The target is a MafI family immunity protein from Mannheimia.

Target sequence: MKKLLRYLDRVLPIEDINNADDFINYQEYGIALELICVQLYEYDKAIDHHTKNLILELILDMNLNEELVDGIRLGDTPDSASVHASAI

Starting nanobody, numbered sequentially along its chain: EVQLQESGGGLVQAGGSLRLSCAASGSSVSIYSAGWYRQAPGKQREVVAVIYGGGNTKYVDSVKGRFTISRDNAKNTVYLQMNSLKPEDTAVYYCNVLVKSGRFYAEWGKGTLVTVSS

The predicted pose of the binder on its target:
């Protein structure tokens, strides 16, 4: 979970990162992951294939709704994504 | 802004029941997922029960079979039905929600005291 937040630090607004981290501090990883997924969709943020697979893996481990990832766009190749920072 | 109103706490004898409510209010507000947490004096806040956006639930082992989390989407309210209460359940109970009002927000309630006497 903490590694996932570090990947998303430039993708999601700091308020969402802080809220997800707060849930993690109370050991509620499921709601933290739900928050991440719904906000990636709401802001129409793209993530790479590895990040999307990690999210899906965590969703399955936590027995959450797999549809959480269905609306999240895959971005360009990782090299292209690293050059174009998402808006904050 | 989203506001949470907790209710249903109080004093009850061991073996009794209480139903906690957590109502979200605001412009075009809806609850996506929610949890109940509790903090006894001198202890850390712990998760009690969670209901996720897909409807599945999770409980701490000490309340399984006694507590039930549920929600009423039409009323934007989350409930914790607490049966067979024990003195060990004495704590301040907090609701915490992932709620949408324009954007998604995480909000904490102010807490409601539950006291279970022997």
């Amino acid at each position: 979970m903490k590694k996932l937040l570090r990947y998303l630090d430039r993708v999601l607004p700091i308020e969402d990162i802080n809220n997800a981290d707060d849930f993690i501090n109370y050991q509620e990883y499921g709601i933290a992951l739900e928050l991440i997924c719904v906000q990636l969709y709401e802001y129409d943020k793209a993530i790479d294939h590895h990040t999307k697979n990690l999210i899906l893996e965590l969703i399955l481990d936590m027995n959450l709704n797999e549809e959480l990832v269905d609306g999240i766009r895959l971005g360009d190749t990782p090299d292209s994504a690293s050059v174009h920072a998402s808006a904050i | 802004e989203v506001q949470l109103q907790e209710s249903g706490g109080g004093l009850v004898q061991a073996g009794g029941s209480l139903r906690l409510s957590c109502a979200a209010s605001g412009s075009s507000v809806s609850i996506y997922s929610a949890g109940w947490y509790r903090q006894a004096p001198g202890k850390q806040r712990e998760v009690v029960a969670v209901i996720y956006g897909g409807g599945n639930t999770k409980y701490v082992d000490s309340v399984k079979g006694r507590f039930t989390i549920s929600r009423d989407n039409a009323k934007n309210t989350v409930y914790l039905q607490m049966n067979s209460l024990k003195p060990e359940d004495t704590a301040v109970y907090y609701c915490n929600v992932l709620v949408k009002s324009g954007r998604f927000y995480a909000e904490w309630g102010k807490g409601t005291l539950v006291t279970v006497s022997s």

All structures and outcomes here come from computer prediction, and none has been tested in the laboratory.

## Round 1: V97L and F104I

Both changes lie in the binder's CDR3. V97 has no lasting contact with the target, while F104 rests against the target's V38 and Q39.

The pair ranks lower than the starting design, which remains the template, the best design so far. No reliable pose emerges, so there are no new contacts to explain the result.

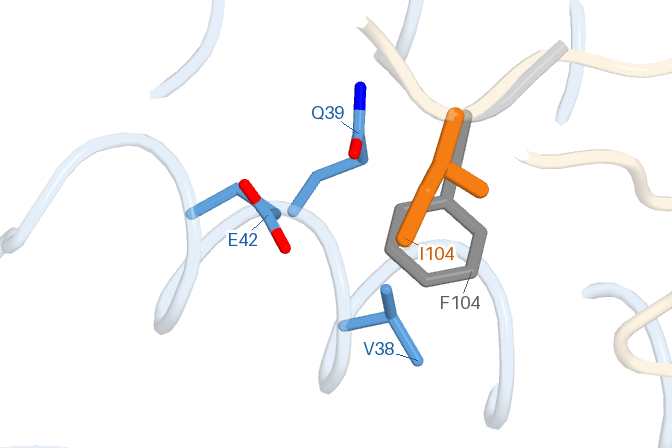
F104I near the target's V38, Q39 and E42, with the old side chain gray, the new one orange and target residues blue. Only one of the repeated predictions is pictured each time, with dashes for its possible hydrogen bonds; the description keeps to bonds found in a majority of the models.

## Round 2: K58R, K100R and A106V

K58 in CDR2 forms a salt bridge with the target's E28, and K100 in CDR3 forms one with its E42. A106, also in CDR3, touches the target's N19 and F23.

Computed binding goes up sharply, and this design becomes the template. Both salt bridges survive, R58 adds a hydrogen bond to the backbone of the target's Q27, and V106 extends to its L35. Arginine offers more hydrogen-bond donors than lysine, and valine may fill the hydrophobic space better than alanine, but their shares of the gain cannot be separated.

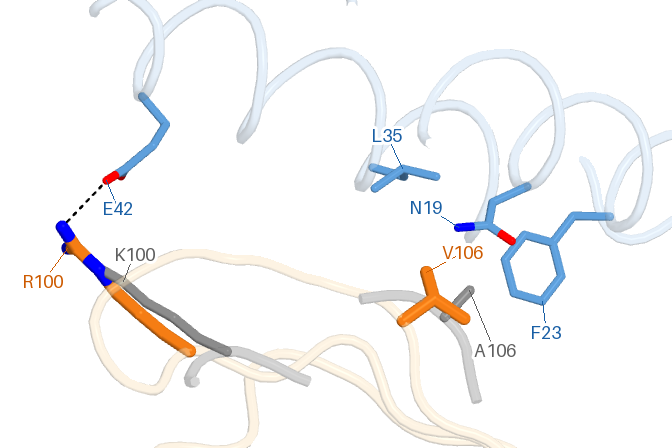
A106V and K100R with the target's N19, F23, L35 and E42.

## Round 3: Y32R and F104S

Y32 in CDR1 lies against the target's E34 and L68. F104 touches the target's V38 and makes a backbone hydrogen bond with its Q39.

The design ranks about level with the template, which is kept. R32 touches the target's V38 and pairs with its E42, while S104 hydrogen-bonds to E42 and retains the Q39 bond. The binder's R100 loses its own bridge to E42, so the new polar contacts may merely offset what is given up.

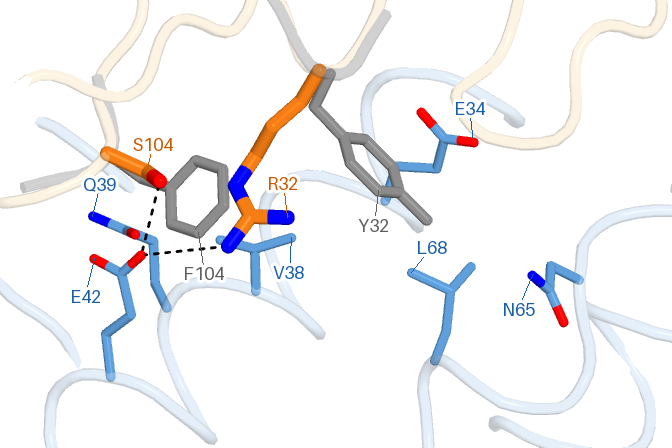
F104S and Y32R with the target's E34, V38, Q39, E42, N65 and L68.

## Round 4: F104Y and Y105S

F104, beside the target's V38 and Q39, gains a hydroxyl. Its CDR3 neighbor Y105, which has no steady contact, shrinks to serine.

These changes are expected to help, and both enter the template. Y104 makes the same contacts as phenylalanine and S105 stays off the target, so the contacts do not account for the gain.

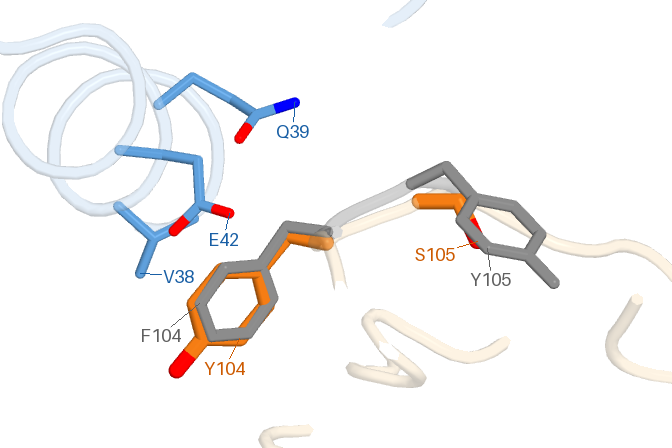
F104Y and Y105S with the target's V38, Q39 and E42.

## Round 5: Y52L and V106L

Y52 in CDR2 hydrogen-bonds to the target's E28 and lies across its E28, G30, I31, E34 and L64. V106 sits against the target's N19, F23 and L35.

Computed binding falls steeply, and the template stands. L52 loses all contact with the target's E28, L106 misses its L35, and the binder's framework residues Y37 and R45 lose the target's F23 and Y26, respectively. Leucine has neither tyrosine's flat ring nor its hydroxyl, a plausible cost at position 52, though V106L may contribute.

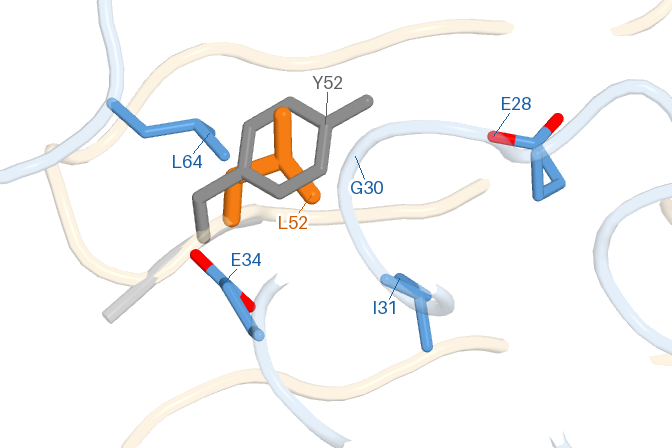
Y52L with the target's E28, G30, I31, E34 and L64.

## Round 6: Y32R, G53A and R100W

Y32 touches the target's E34 and L68, G53 in CDR2 bonds to that E34 through its backbone, and R100 pairs with the target's E42.

This combination ranks far lower and is dropped. A53 keeps the backbone bond, R32 touches only the target's V38, and W100 leans on its E42. Unlike in round 3, neither position 32 nor 100 forms a salt bridge with E42, which may explain part of the loss.

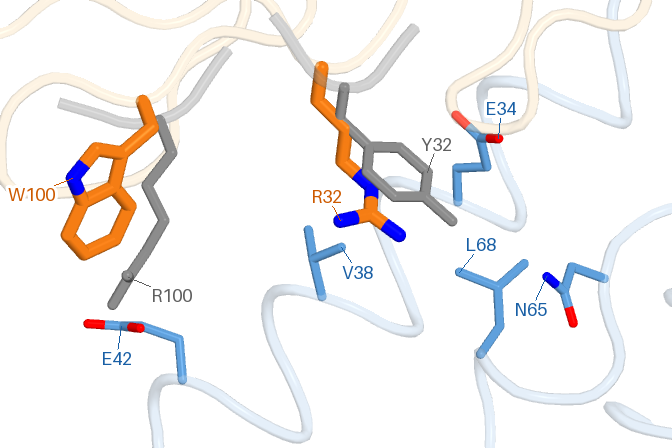
Y32R and R100W with the target's E34, V38, E42, N65 and L68.

## Round 7: Y52T and R58K

Both CDR2 residues engage the target's E28, Y52 with a hydrogen bond and R58 with a salt bridge. R58 also bonds to the backbone of the target's Q27.

The changes are expected to hurt badly, so neither is kept. T52 reaches only the target's E34 and L64, and K58 retains the Q27 bond without the bridge. The framework also loses contacts with the target's F23 and Y26. Threonine is probably too short to stand in for tyrosine.

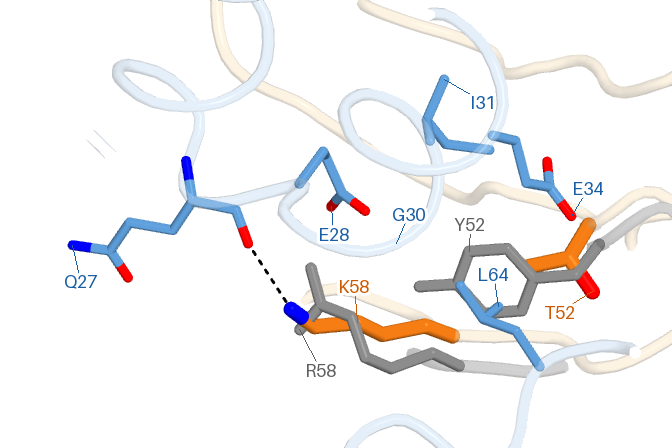
Y52T and R58K with the target's Q27, E28, G30, I31, E34 and L64.

## Round 8: Y32I, Y52W and Y104F

The tyrosines replaced here span the interface: Y32 at the target's E34 and L68, Y52 between its E28 and L64, and Y104 at its V38 and Q39.

The design ranks far below the template and is set aside. Its pose is too uncertain to read. An earlier template had phenylalanine at 104, so suspicion falls more on the other two changes.

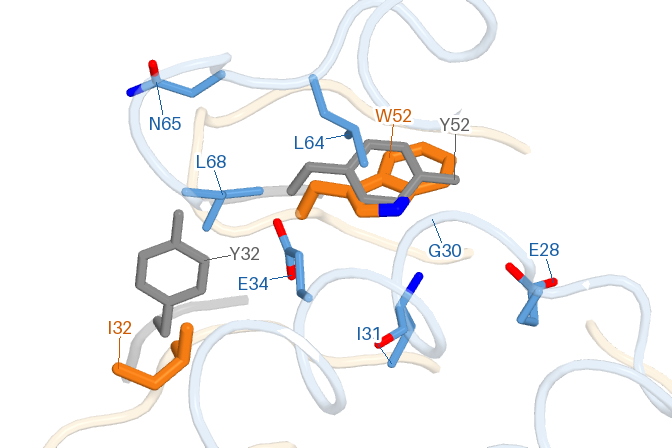
Y52W and Y32I with the target's E28, G30, I31, E34, L64, N65 and L68.

## Round 9: Y52W, L98F and G102L

Y52 covers the patch around the target's E28 and I31. In CDR3, L98 lies on the target's helical E34, L35 and V38, while G102 only grazes its E42.

Computed binding drops a long way, leaving the template unchanged. W52 loses the target's E28 and I31, F98 trades its E34 for Q39, and L102 gains nothing. The bulkier rings may fit these surfaces poorly.

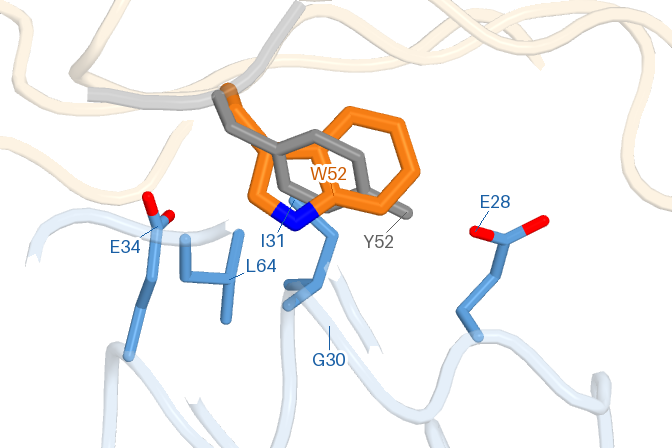
Y52W with the target's E28, G30, I31, E34 and L64.

## Round 10: Y52D, G54L and R103Q

Y52 again gives up its ring beside the target's E28 and I31. G54 in CDR2 brushes the target's E34 and N65, and R103 in CDR3 brushes its E42 and Y43.

The result ranks lower and is not adopted. D52 touches the target's L64 but brings a negative charge close to its E34. L54 settles against the target's L64 and N65, and Q103 touches its E42 and hydrogen-bonds to its Y43. These additions may soften the cost of repulsion and the missing ring.

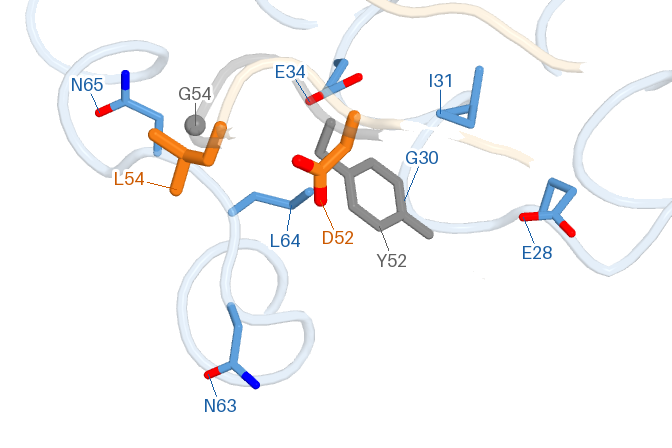
Y52D and G54L with the target's E28, G30, I31, E34, N63, L64 and N65.

## Round 11: S33D and N56M

S33 in CDR1 hydrogen-bonds to the target's E34, and N56 in CDR2 to the backbone of its N63.

Together the changes are expected to hurt greatly, and the template stays. Both bonds disappear. D33 touches the target's I31 but sits near its like-charged E34, M56 finds no stable partner, and the binder's Y32 loses its contacts. Swapping hydrogen-bond donors for an acid and a nonpolar chain is the likely problem.

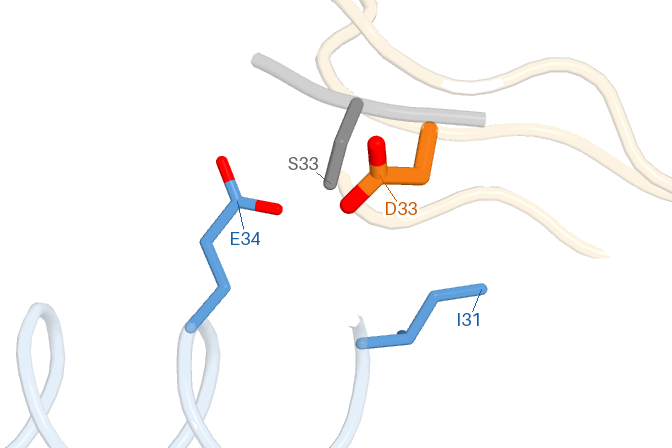
S33D with the target's I31 and E34.

## Round 12: R103Y and V106L

R103 sits at the fringe of the target's E42 and Y43, while V106 meets its N19, F23 and L35.

Computed binding goes down, and both changes are discarded. Y103 has no steady contact, and L106 keeps valine's partners this time. Apart from the binder's Y37 losing the target's Y26, the contacts offer little explanation.

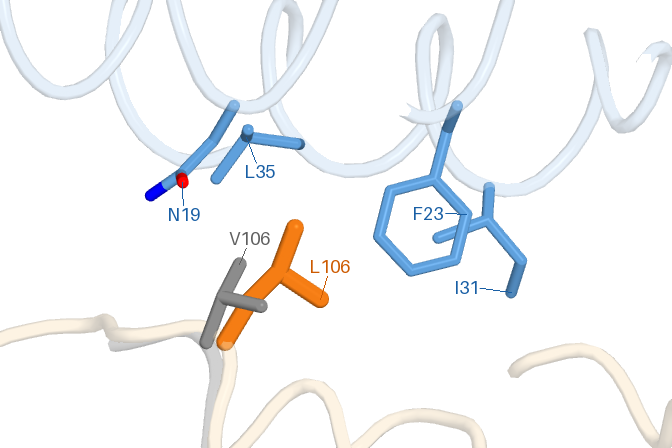
V106L with the target's N19, F23, I31 and L35.

## Round 13: N56Y and V106S

N56 bonds to the backbone of the target's N63, and V106 rests on its N19, F23 and L35.

This pair ranks much lower, so the template holds. Y56 touches the target's N63 without the hydrogen bond, and S106 hardly reaches its F23. A small polar side chain probably leaves that hydrophobic spot underfilled, although the lost bond could matter too.

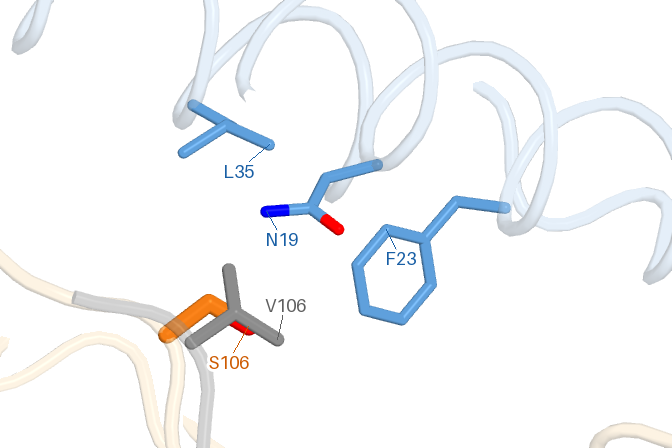
V106S with the target's N19, F23 and L35.

## Round 14: Y32K, S33R and R58Y

Y32 lies on the target's E34 and L68, S33 bonds to that E34, and R58 holds the target's Q27 and E28.

A large fall in computed binding leaves the template in place. No dependable pose is found, so the cause is unclear. Adding positive charge near a glutamate does not by itself guarantee a gain.

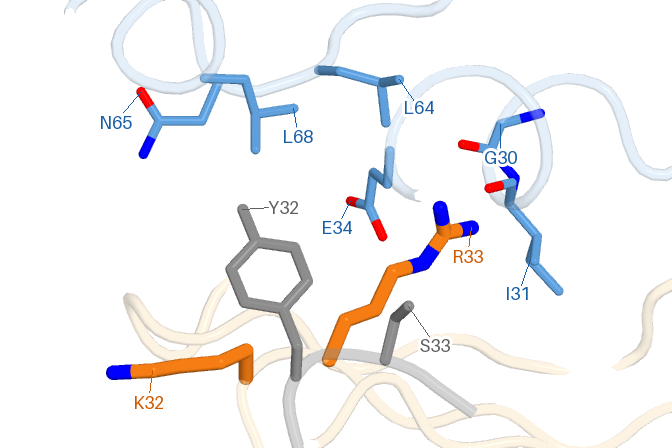
S33R and Y32K with the target's G30, I31, E34, L64, N65 and L68.

## Round 15: Y32N and R58L

The changes remove Y32's ring from the target's E34 and L68, and R58's charged tip from its Q27 and E28.

They are expected to hurt severely and are not carried forward. N32 only skims the target's E34, and L58 its E28. Asparagine seems too small to replace the ring, and leucine's side chain can form neither a salt bridge nor a hydrogen bond.

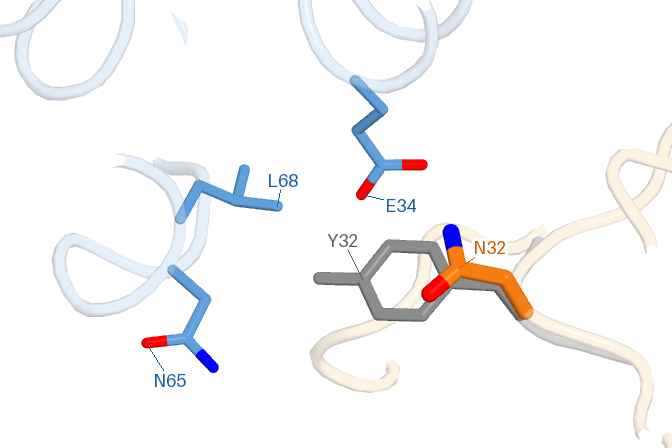
Y32N with the target's E34, N65 and L68.

## Round 16: R100P and G102T

In CDR3, R100 pairs with the target's E42, which G102 scarcely touches.

The design ranks lower, and the template is retained. P100 meets the target's V38, T102 engages its Y43, and the binder's S101 and S105 bond to the target's Q39 and D16, respectively. However, the salt bridge and Y104's contacts vanish. Proline may reshape the loop, with the new contacts failing to repay those losses.

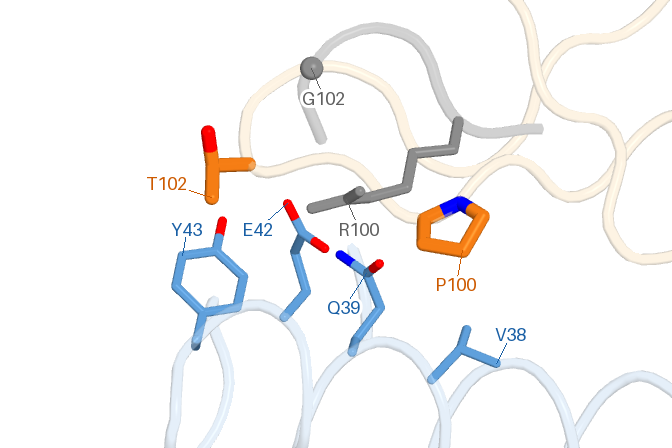
R100P and G102T with the target's V38, Q39, E42 and Y43, the old binder overlaid on the new pose.

## Round 17: S33N, G54N and V99A

S33 hydrogen-bonds to the target's E34, G54 lightly touches its E34 and N65, and V99 in CDR3 has no lasting contact.

Computed binding goes up, and all three changes join the template. N33 keeps the E34 bond and also touches the target's I31, while N54 bonds to the backbone of its N63. A99 stays off the target. The neutral amides plausibly add contact without repelling nearby glutamates, though no change is tested alone.

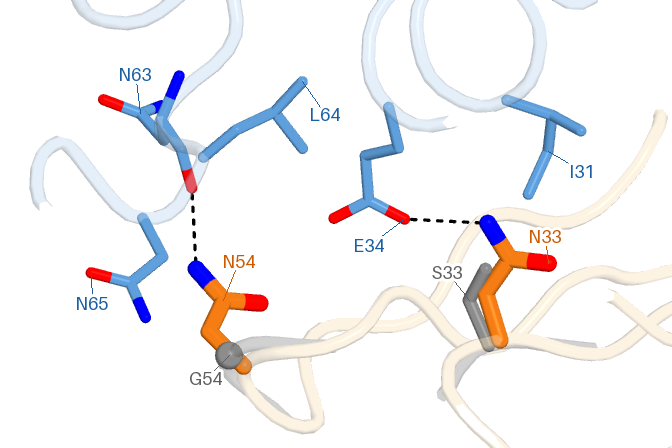
S33N and G54N with the target's I31, E34, N63, L64 and N65.

## What the predictions favor

The best design overall comes from round 17. It carries S33N, G54N, K58R, V99A, K100R, F104Y, Y105S and A106V, ranks far higher than the start, and has a confidently predicted interface.

Final sequence: EVQLQESGGGLVQAGGSLRLSCAASGSSVSIYNAGWYRQAPGKQREVVAVIYGNGNTRYVDSVKGRFTISRDNAKNTVYLQMNSLKPEDTAVYYCNVLARSGRYSVEWGKGTLVTVSS

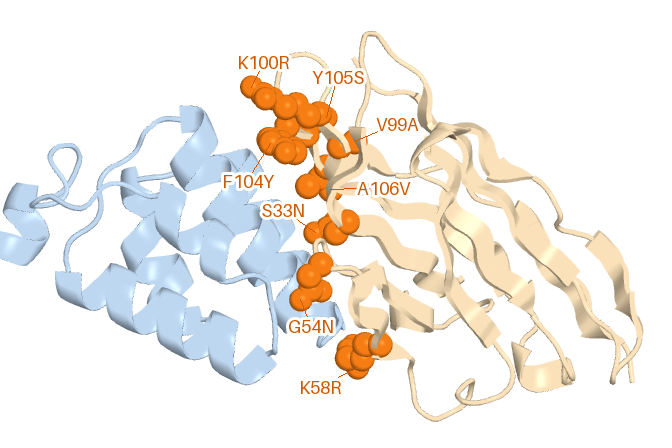
The final complex, with the target pale blue, the binder pale orange and side chains that differ from the start as orange spheres.

The predictions favor a binder that complements the target's glutamates: arginine at 58 for E28, arginine at 100 for E42, and a neutral donor at 33, along with the backbone at 53, for E34. Asparagines at binder positions 54 and 56 suit the backbone of the target's N63.

Tyrosine at binder position 52 combines a bond to the target's E28 with broad packing around its I31 and L64. Every design replacing it ranks lower, though always alongside other changes. The binder's Y32, L98 and Y104 gather around the target's V38, with position 104 showing some tolerance. Valine at 106 suits the target's F23 and L35, while the framework's Y37, R45 and W108 cover the target's F23 and Y26 between them.

The predictions argue against acids near the target's E34, against leaving its E28 or E42 without a positive partner, and against replacing the binder's V106 with serine or leucine. New contacts at the edge of the interface seem a poor trade for these central ones.